Substitutions in a nanobody designed against OsmC

The target, osmotically inducible protein OsmC from Flavobacteriales: MTITVKFDENNQIVPFSNEKKITINDSPFLLFLASAGMCAAYYAREFIQNRQLPLENVTIIETILYNNLTHMAENINIHVELPESFPVKYKNAIKSAIAGCTVKRHLSNPPSFEIETSLD

The starting nanobody: QVQLQESGGGLVQPGGSLRLSCAASGSISSINDMGWYRQTPGNQRELVATIDTDGNANYADSLKGRFTISRENAENTVYLQMNSLKPEDTAIYYCKYLDFGRGPGPESYWGQGTQVTVSS

Predicted structure:
Amino acid sequence: MTITVKFDENNQIVPFSNEKKITINDSPFLLFLASAGMCAAYYAREFIQNRQLPLENVTIIETILYNNLTHMAENINIHVELPESFPVKYKNAIKSAIAGCTVKRHLSNPPSFEIETSLD
Amino acid sequence: QVQLQESGGGLVQPGGSLRLSCAASGSISSINDMGWYRQTPGNQRELVATIDTDGNANYADSLKGRFTISRENAENTVYLQMNSLKPEDTAIYYCKYLDFGRGPGPESYWGQGTQVTVSS
């Protein structure tokens, strides 16, 4: 399962699945998976813009290993495609910046859930 | 919250040197960029230099060879050594701190600015 995240002409973050834009009308689980790639793009954008480098041809490719028996995502891989003009010296630094993203941090130390109901 | 303390600005003659310092304190992460920007009246802030926690520096092309950025990670302090100063280097110099490791997203903090005036 693959989610691609790109930047539009206004440098806004746009996620895609099967070449179609992911929108709020998609399933909540697809939106959850997309948020990981979008958070990576958010951190990448700030890193790149802080150096006044272009966002043109920067693409985040999120690959999800999904277990069809358990219906659980078991692995999320984030791959950042960088243009040839991107300085090689920053390849490790941008990876470290993206690894700090808040969605990944929450998945590494997840919140507890409490679910309650009430009737009037 | 990150606080930035800038120092080292002032009046200098053409051909002179200045060393700017900026110390960051507060909620410092291990994944951050520090840097210097400058602004002249009626213009946008322009990049001077950035440096990551590994010491990789990035410079504006127009400033090649005259300015050197460095940092002391133990003190969370960034320096800008400015040599062979010219009247066109006259500007307010701002320290920037960009955090990738805390908060709900990347966060930028700016110093108050320090005036550098190059005049005979």

The site is largely helical, with one stretch of the target running from Tyr42 to the loop residue Gln52 and another from Lys89 to Arg105. All structures and binding effects here are computed, not measured. Numbering is sequential along each chain, with no antibody scheme. Substitutions are always in the binder, and each mutant is compared with the baseline, the best design so far.

1. Problem: In CDR3, Leu98 rests against target Asn50, and Pro104 grazes target Tyr43 and Thr102. What happens to binding with L98Y+P104S? Solution: It probably deteriorates sharply, and no reliable pose emerges. Tyrosine may crowd Asn50, or losing proline may slacken the loop.

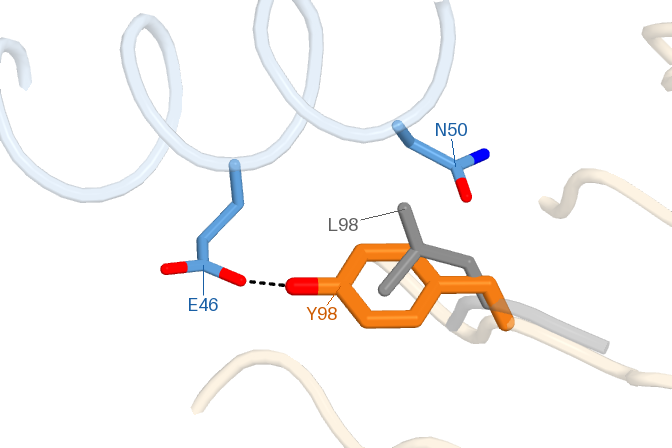
L98Y near target Glu46 and Asn50, with the old side chain gray, the new one orange and target residues blue. Dashes in these pictures mark polar contacts in a single prediction; a bond that most other predictions lack is treated as absent in the text.

2. Problem: Asn58 in CDR2 makes a backbone hydrogen bond to target Tyr90. Does the binder attach better after N58F? Solution: Yes, it is predicted to attach better. Phe58 lies against target Arg51 and Gln52, and binder Thr50 gains a hydrogen bond to target Asn50. The flat ring probably suits those long side chains. N58F joins the baseline.

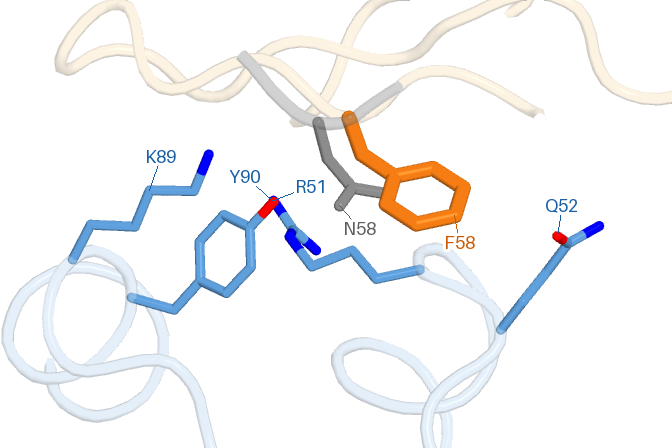
N58F with target Arg51, Gln52, Lys89 and Tyr90.

3. Problem: In CDR3, Gly101 brushes target Gly100 and Arg105, while Pro106 sits against target Tyr42, Tyr43 and Glu46. How does binding shift with G101L+P106L? Solution: The prediction shifts far downward, leaving no dependable pose. Glycine permits unusual backbone angles and proline restricts them, so either replacement could reshape the loop.

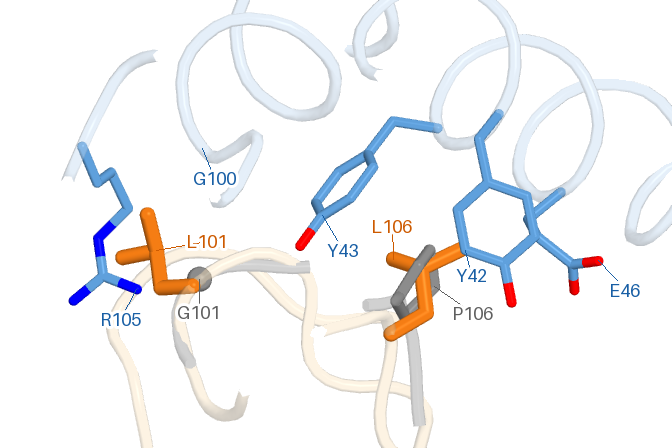
G101L+P106L with target Tyr42, Tyr43, Glu46, Gly100 and Arg105.

4. Problem: Leu98 touches target Asn50, and the backbone of Gly103 in CDR3 hydrogen-bonds to target Arg105. Could L98V+G103H cost the binder some grip? Solution: Yes, the modelled grip loosens greatly, and the pose is uncertain. Valine may fall short of Asn50, or histidine may disturb the turn beside Arg105.

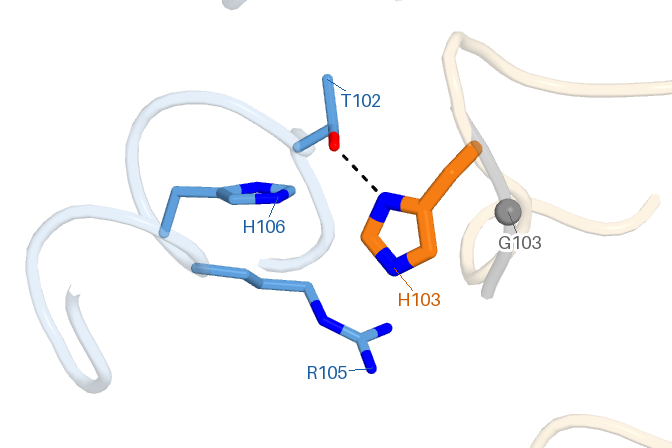
G103H with target Thr102, Arg105 and His106.

5. Problem: Asp52 in CDR2 contacts target Ala93, and Gly101 skims target Gly100 and Arg105. How is the favourability of binding affected by D52R+G101W? Solution: It is predicted to drop steeply, with no convincing pose. Arginine's charge may suit the nonpolar spot poorly, or tryptophan may lack room.

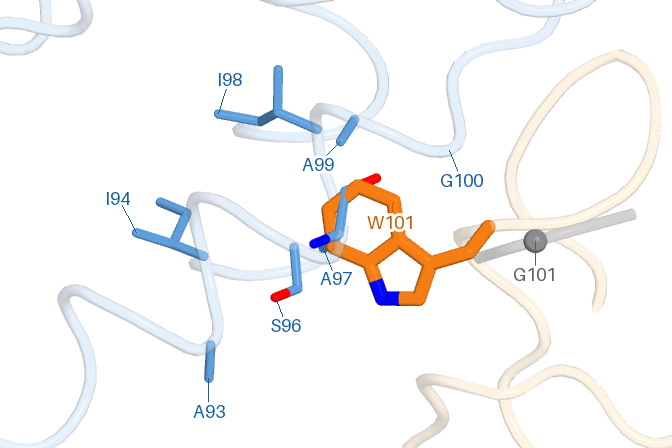
G101W laid onto the baseline pose, near target Ser96, Ala97 and Gly100.

6. Problem: Phe100 in CDR3 nestles among target Tyr43, Glu46, Phe47 and Ala97. Does F100I leave binding unchanged? Solution: No, predicted binding falls a long way, and no pose is trustworthy. Isoleucine is also hydrophobic, but its short, branched shape probably cannot replace a flat ring among aromatic neighbours.

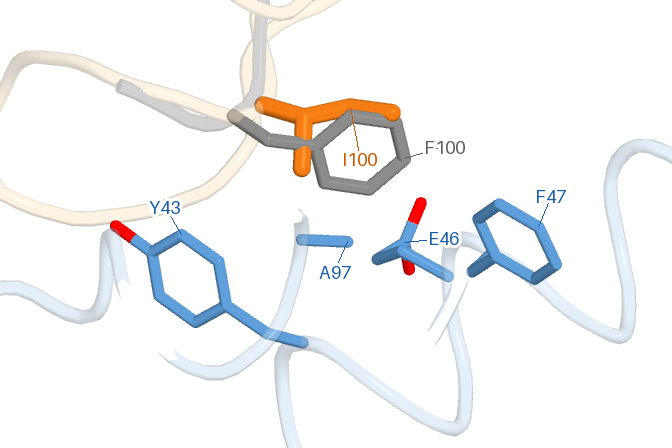
F100I with target Tyr43, Glu46, Phe47 and Ala97.

7. Problem: Arg102 in CDR3 only grazes target Tyr43 and Arg105. What happens to binding with R102D? Solution: It probably deteriorates severely. Asp102 does form a salt bridge with Arg105, so the contacts do not explain the loss. Pairing opposite charges is no guarantee of a better design.

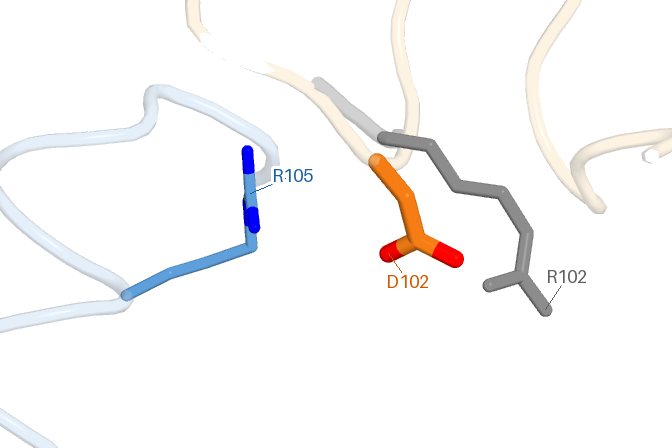
R102D beside target Arg105.

8. Problem: In CDR3, Lys96 hydrogen-bonds to target Asn50, and Leu98 leans on the same residue. Does the binder attach better after K96Y+L98F? Solution: No, it is expected to attach far less well, and its placement is unreliable. The rings may crowd Asn50 while depriving it of lysine's hydrogen bond.

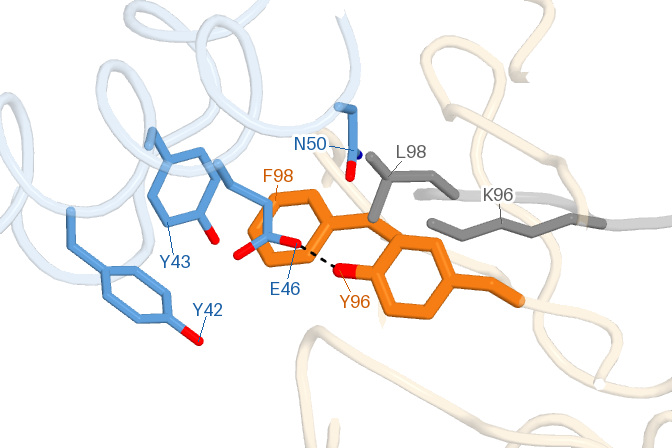
K96Y+L98F with target Tyr42, Tyr43, Glu46 and Asn50.

9. Problem: Pro106 lies against target Tyr42, Tyr43 and Glu46. How does binding shift with P106L alone? Solution: Computed binding shifts strongly downward. Leu106 keeps those neighbours and adds a backbone hydrogen bond to Tyr43, but binder Phe100 loses touch with Glu46. Proline's rigidity probably helps seat the rest of CDR3.

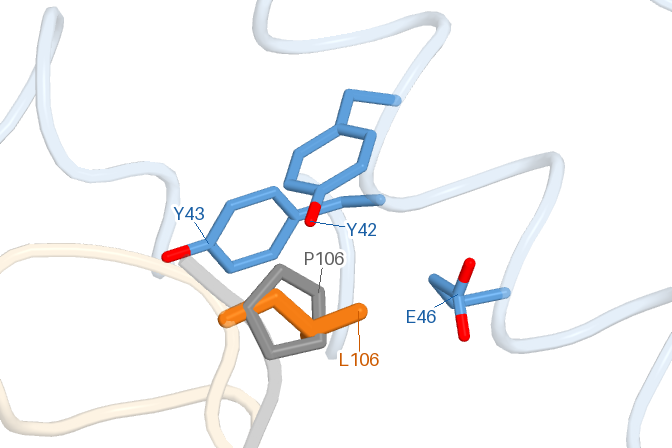
P106L with target Tyr42, Tyr43 and Glu46.

10. Problem: Asp33 in CDR1 hydrogen-bonds to target Asn50 and forms a salt bridge with target Arg51. Could D33G cost the binder some grip? Solution: Yes, the predicted grip loosens drastically, with no settled pose. Glycine has no side chain to make either interaction, which suggests that the aspartate is an anchor.

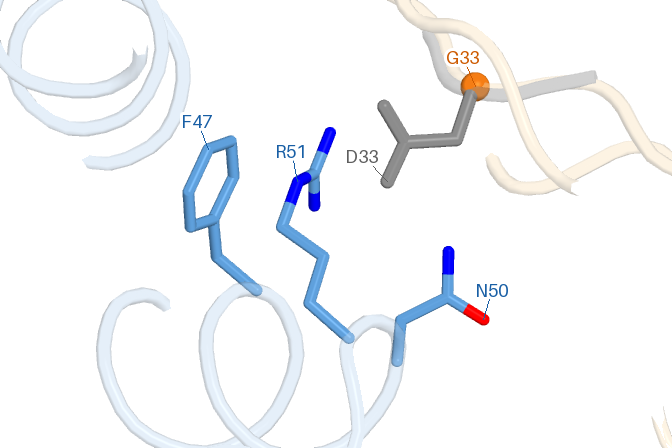
D33G laid onto the baseline pose, with target Phe47, Asn50 and Arg51.

11. Problem: Asp33 pairs with target Asn50 and Arg51, while Arg102 brushes target Tyr43 and Arg105. How is the favourability of binding affected by D33E+R102Y? Solution: It goes far down in the model. Glu33 keeps both partners and reaches target Phe47, Tyr102 skims Arg105, and binder Phe58 meets target Tyr90. However, binder Ile31 leaves target Ser96 and Ala97, and binder Thr50 loses its bond to Asn50. The longer acid may displace its neighbours, though it is not tested alone.

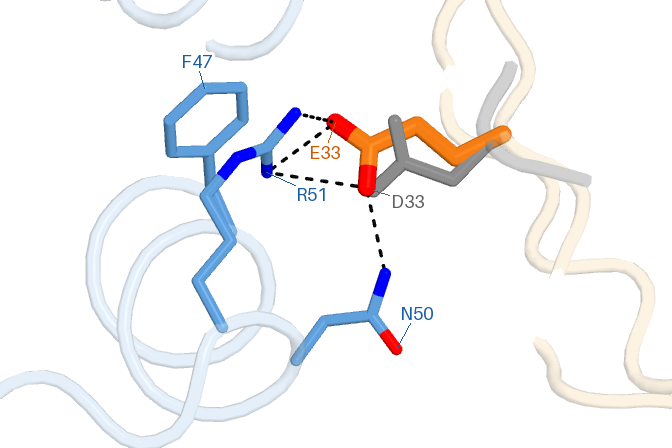
D33E with target Phe47, Asn50 and Arg51.

12. Problem: Phe100 fits between target Tyr43, Glu46, Phe47 and Ala97. Does F100W leave binding unchanged? Solution: No, predicted binding drops heavily. Trp100 keeps those contacts except Tyr43, while binder Ile31 loses Ala97 and binder Thr50 loses its bond to target Asn50. The larger ring seems to push the interface out of register.

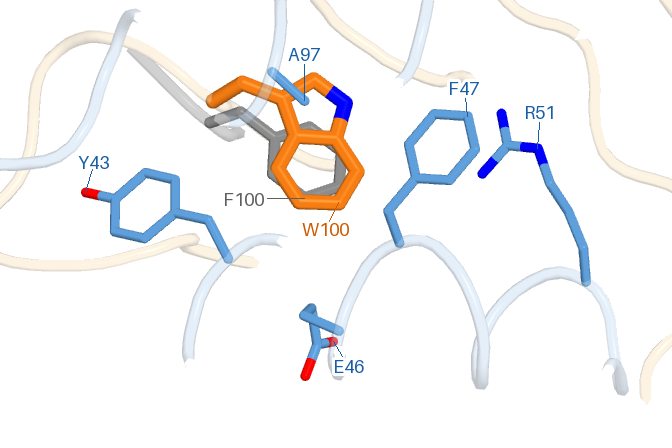
F100W with target Tyr43, Glu46, Phe47, Arg51 and Ala97.

13. Problem: Asp33 engages target Asn50 and Arg51, and Thr50 in CDR2 also hydrogen-bonds to Asn50. What happens to binding with D33G+T50E? Solution: It probably deteriorates greatly, and no credible pose appears. D33G alone does as much, so an acid at binder position 50 apparently cannot stand in for Asp33.

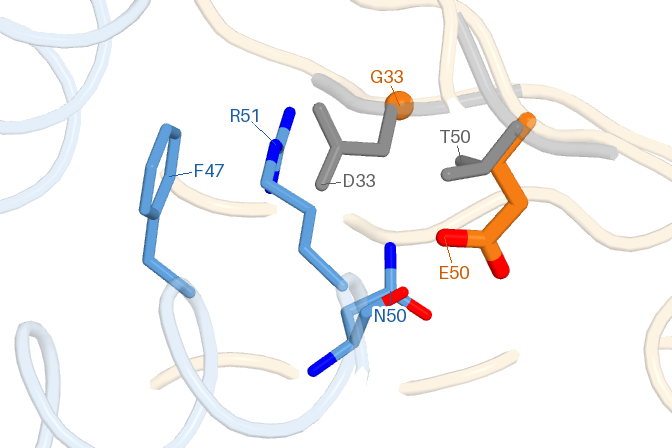
D33G+T50E laid onto the baseline pose, with target Phe47, Asn50 and Arg51.

14. Problem: Phe58 covers target Arg51 and Gln52, and Leu98 touches target Asn50. Does the binder attach better after F58Y+L98P? Solution: No, it is predicted to attach much less well, with its position in doubt. Proline may distort the base of CDR3, although the added hydroxyl cannot be ruled out.

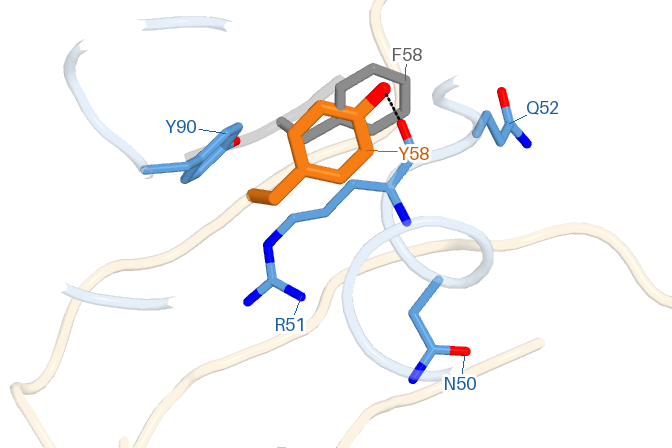
F58Y with target Asn50, Arg51, Gln52 and Tyr90.

15. Problem: Phe100 is surrounded by target Tyr43, Glu46, Phe47 and Ala97. How does binding shift with F100M? Solution: The prediction shifts steeply downward and yields no firm pose. Flexible methionine joins isoleucine and tryptophan in suggesting that this pocket needs phenylalanine's size and shape, beyond mere hydrophobicity.

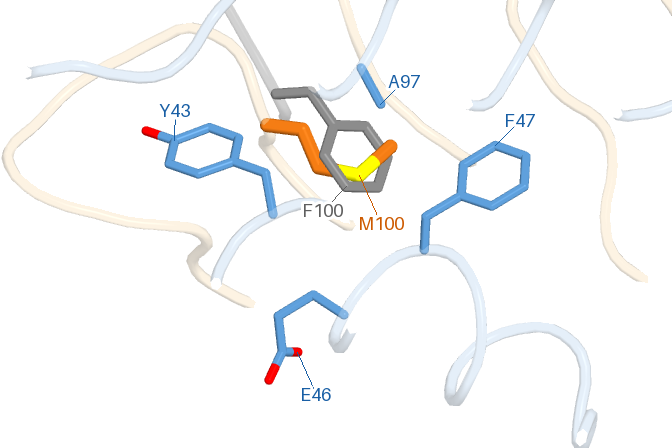
F100M with target Tyr43, Glu46, Phe47 and Ala97.

16. Problem: Phe58 rests on target Arg51 and Gln52, and Gly103 bonds through its backbone to target Arg105. Could F58I+G103I cost the binder some grip? Solution: Yes, the computed grip loosens a great deal. Ile58 keeps Arg51 but trades Gln52 for target Tyr90, making a backbone hydrogen bond there, while Ile103 merely brushes Arg105. Losing either the ring or the glycine's bond could be responsible.

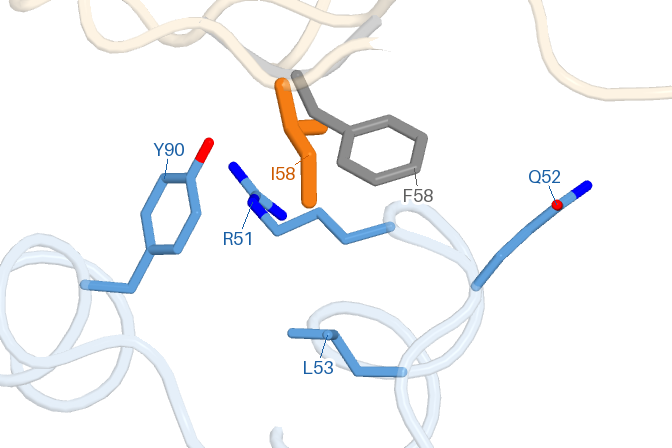
F58I with target Arg51, Gln52, Leu53 and Tyr90.

17. Problem: Asp54 in CDR2 has no lasting contact with the target. How is the favourability of binding affected by D54N? Solution: It is predicted to go down. Asn54 makes no lasting contact either, so the contacts offer no explanation. The charge might act at a distance.

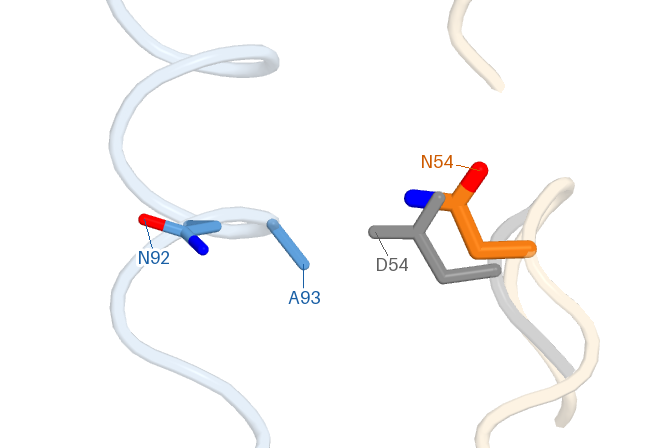
D54N near target Asn92 and Ala93.

18. Problem: Asn56 in CDR2 lies against target Lys89 and Tyr90 and hydrogen-bonds to the Lys89 backbone. Does N56F leave binding unchanged? Solution: No, predicted binding goes down. Phe56 touches the same residues but loses the hydrogen bond, and its extra bulk apparently does not make up for that.

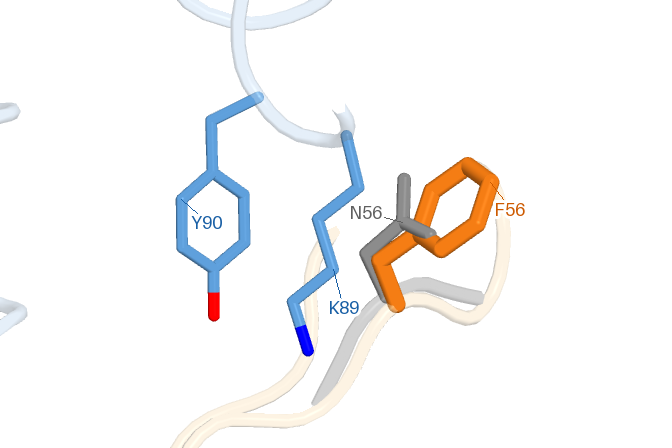
N56F with target Lys89 and Tyr90.

19. Problem: Asp52 contacts target Ala93, and Arg102 grazes target Tyr43 and Arg105. What happens to binding with D52W+R102Y? Solution: It probably improves. Trp52 spreads over target Phe47, Ala93 and Ala97, while Tyr102 only skims Arg105. Binder Thr50 now meets target Arg51 and the binder's Gly101 backbone bonds to Arg105, though binder Ile31 loses Ala97. Covering a nonpolar patch with tryptophan is a plausible reason, but neither substitution is tested alone. Both join the baseline.

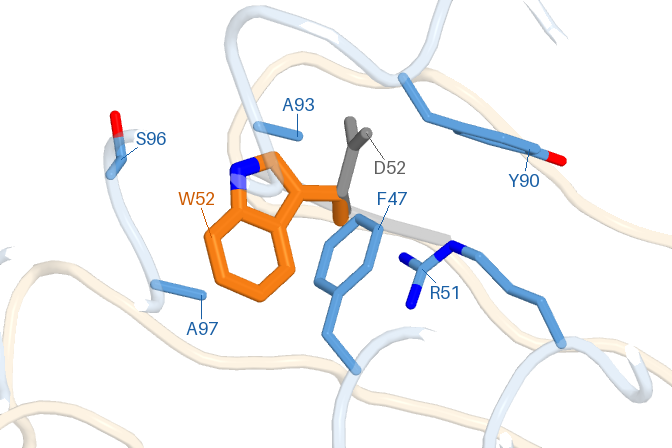
D52W with target Phe47, Arg51, Tyr90, Ala93, Ser96 and Ala97.

The best design carries D52W+N58F+R102Y. It is predicted to bind far better than the starting nanobody, and its interface is modelled with confidence.

Its sequence: QVQLQESGGGLVQPGGSLRLSCAASGSISSINDMGWYRQTPGNQRELVATIWTDGNAFYADSLKGRFTISRENAENTVYLQMNSLKPEDTAIYYCKYLDFGYGPGPESYWGQGTQVTVSS

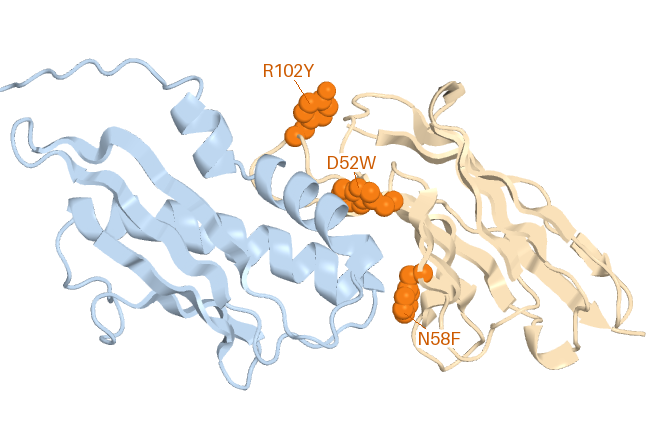
The final complex, with the target pale blue, the binder pale orange and the side chains that differ from the start as orange spheres.

The predictions favor a binder that fits aromatic rings to this target's surfaces: Phe100 among target Tyr43, Glu46, Phe47 and Ala97, Phe58 against target Arg51 and Gln52, and probably Trp52 over target Phe47, Ala93 and Ala97. They also favor a polar core, with binder Asp33 bridging to target Arg51 and joining binder Tyr37, Thr50 and Lys96 in hydrogen bonds to target Asn50. Binder Asn56 supplies a hydrogen bond to the target's Lys89 backbone.

In CDR3, the predictions favor keeping rigid Pro106 against target Tyr42, Tyr43 and Glu46. Gly101 and Gly103, whose backbones bond to target Arg105, and Leu98 beside target Asn50 also look worth keeping, although they are only changed in combinations. On the binder, avoid resizing Phe100, removing Asp33, neutralising Asp54, placing aspartate at position 102 or trading Asn56's hydrogen bond for bulk.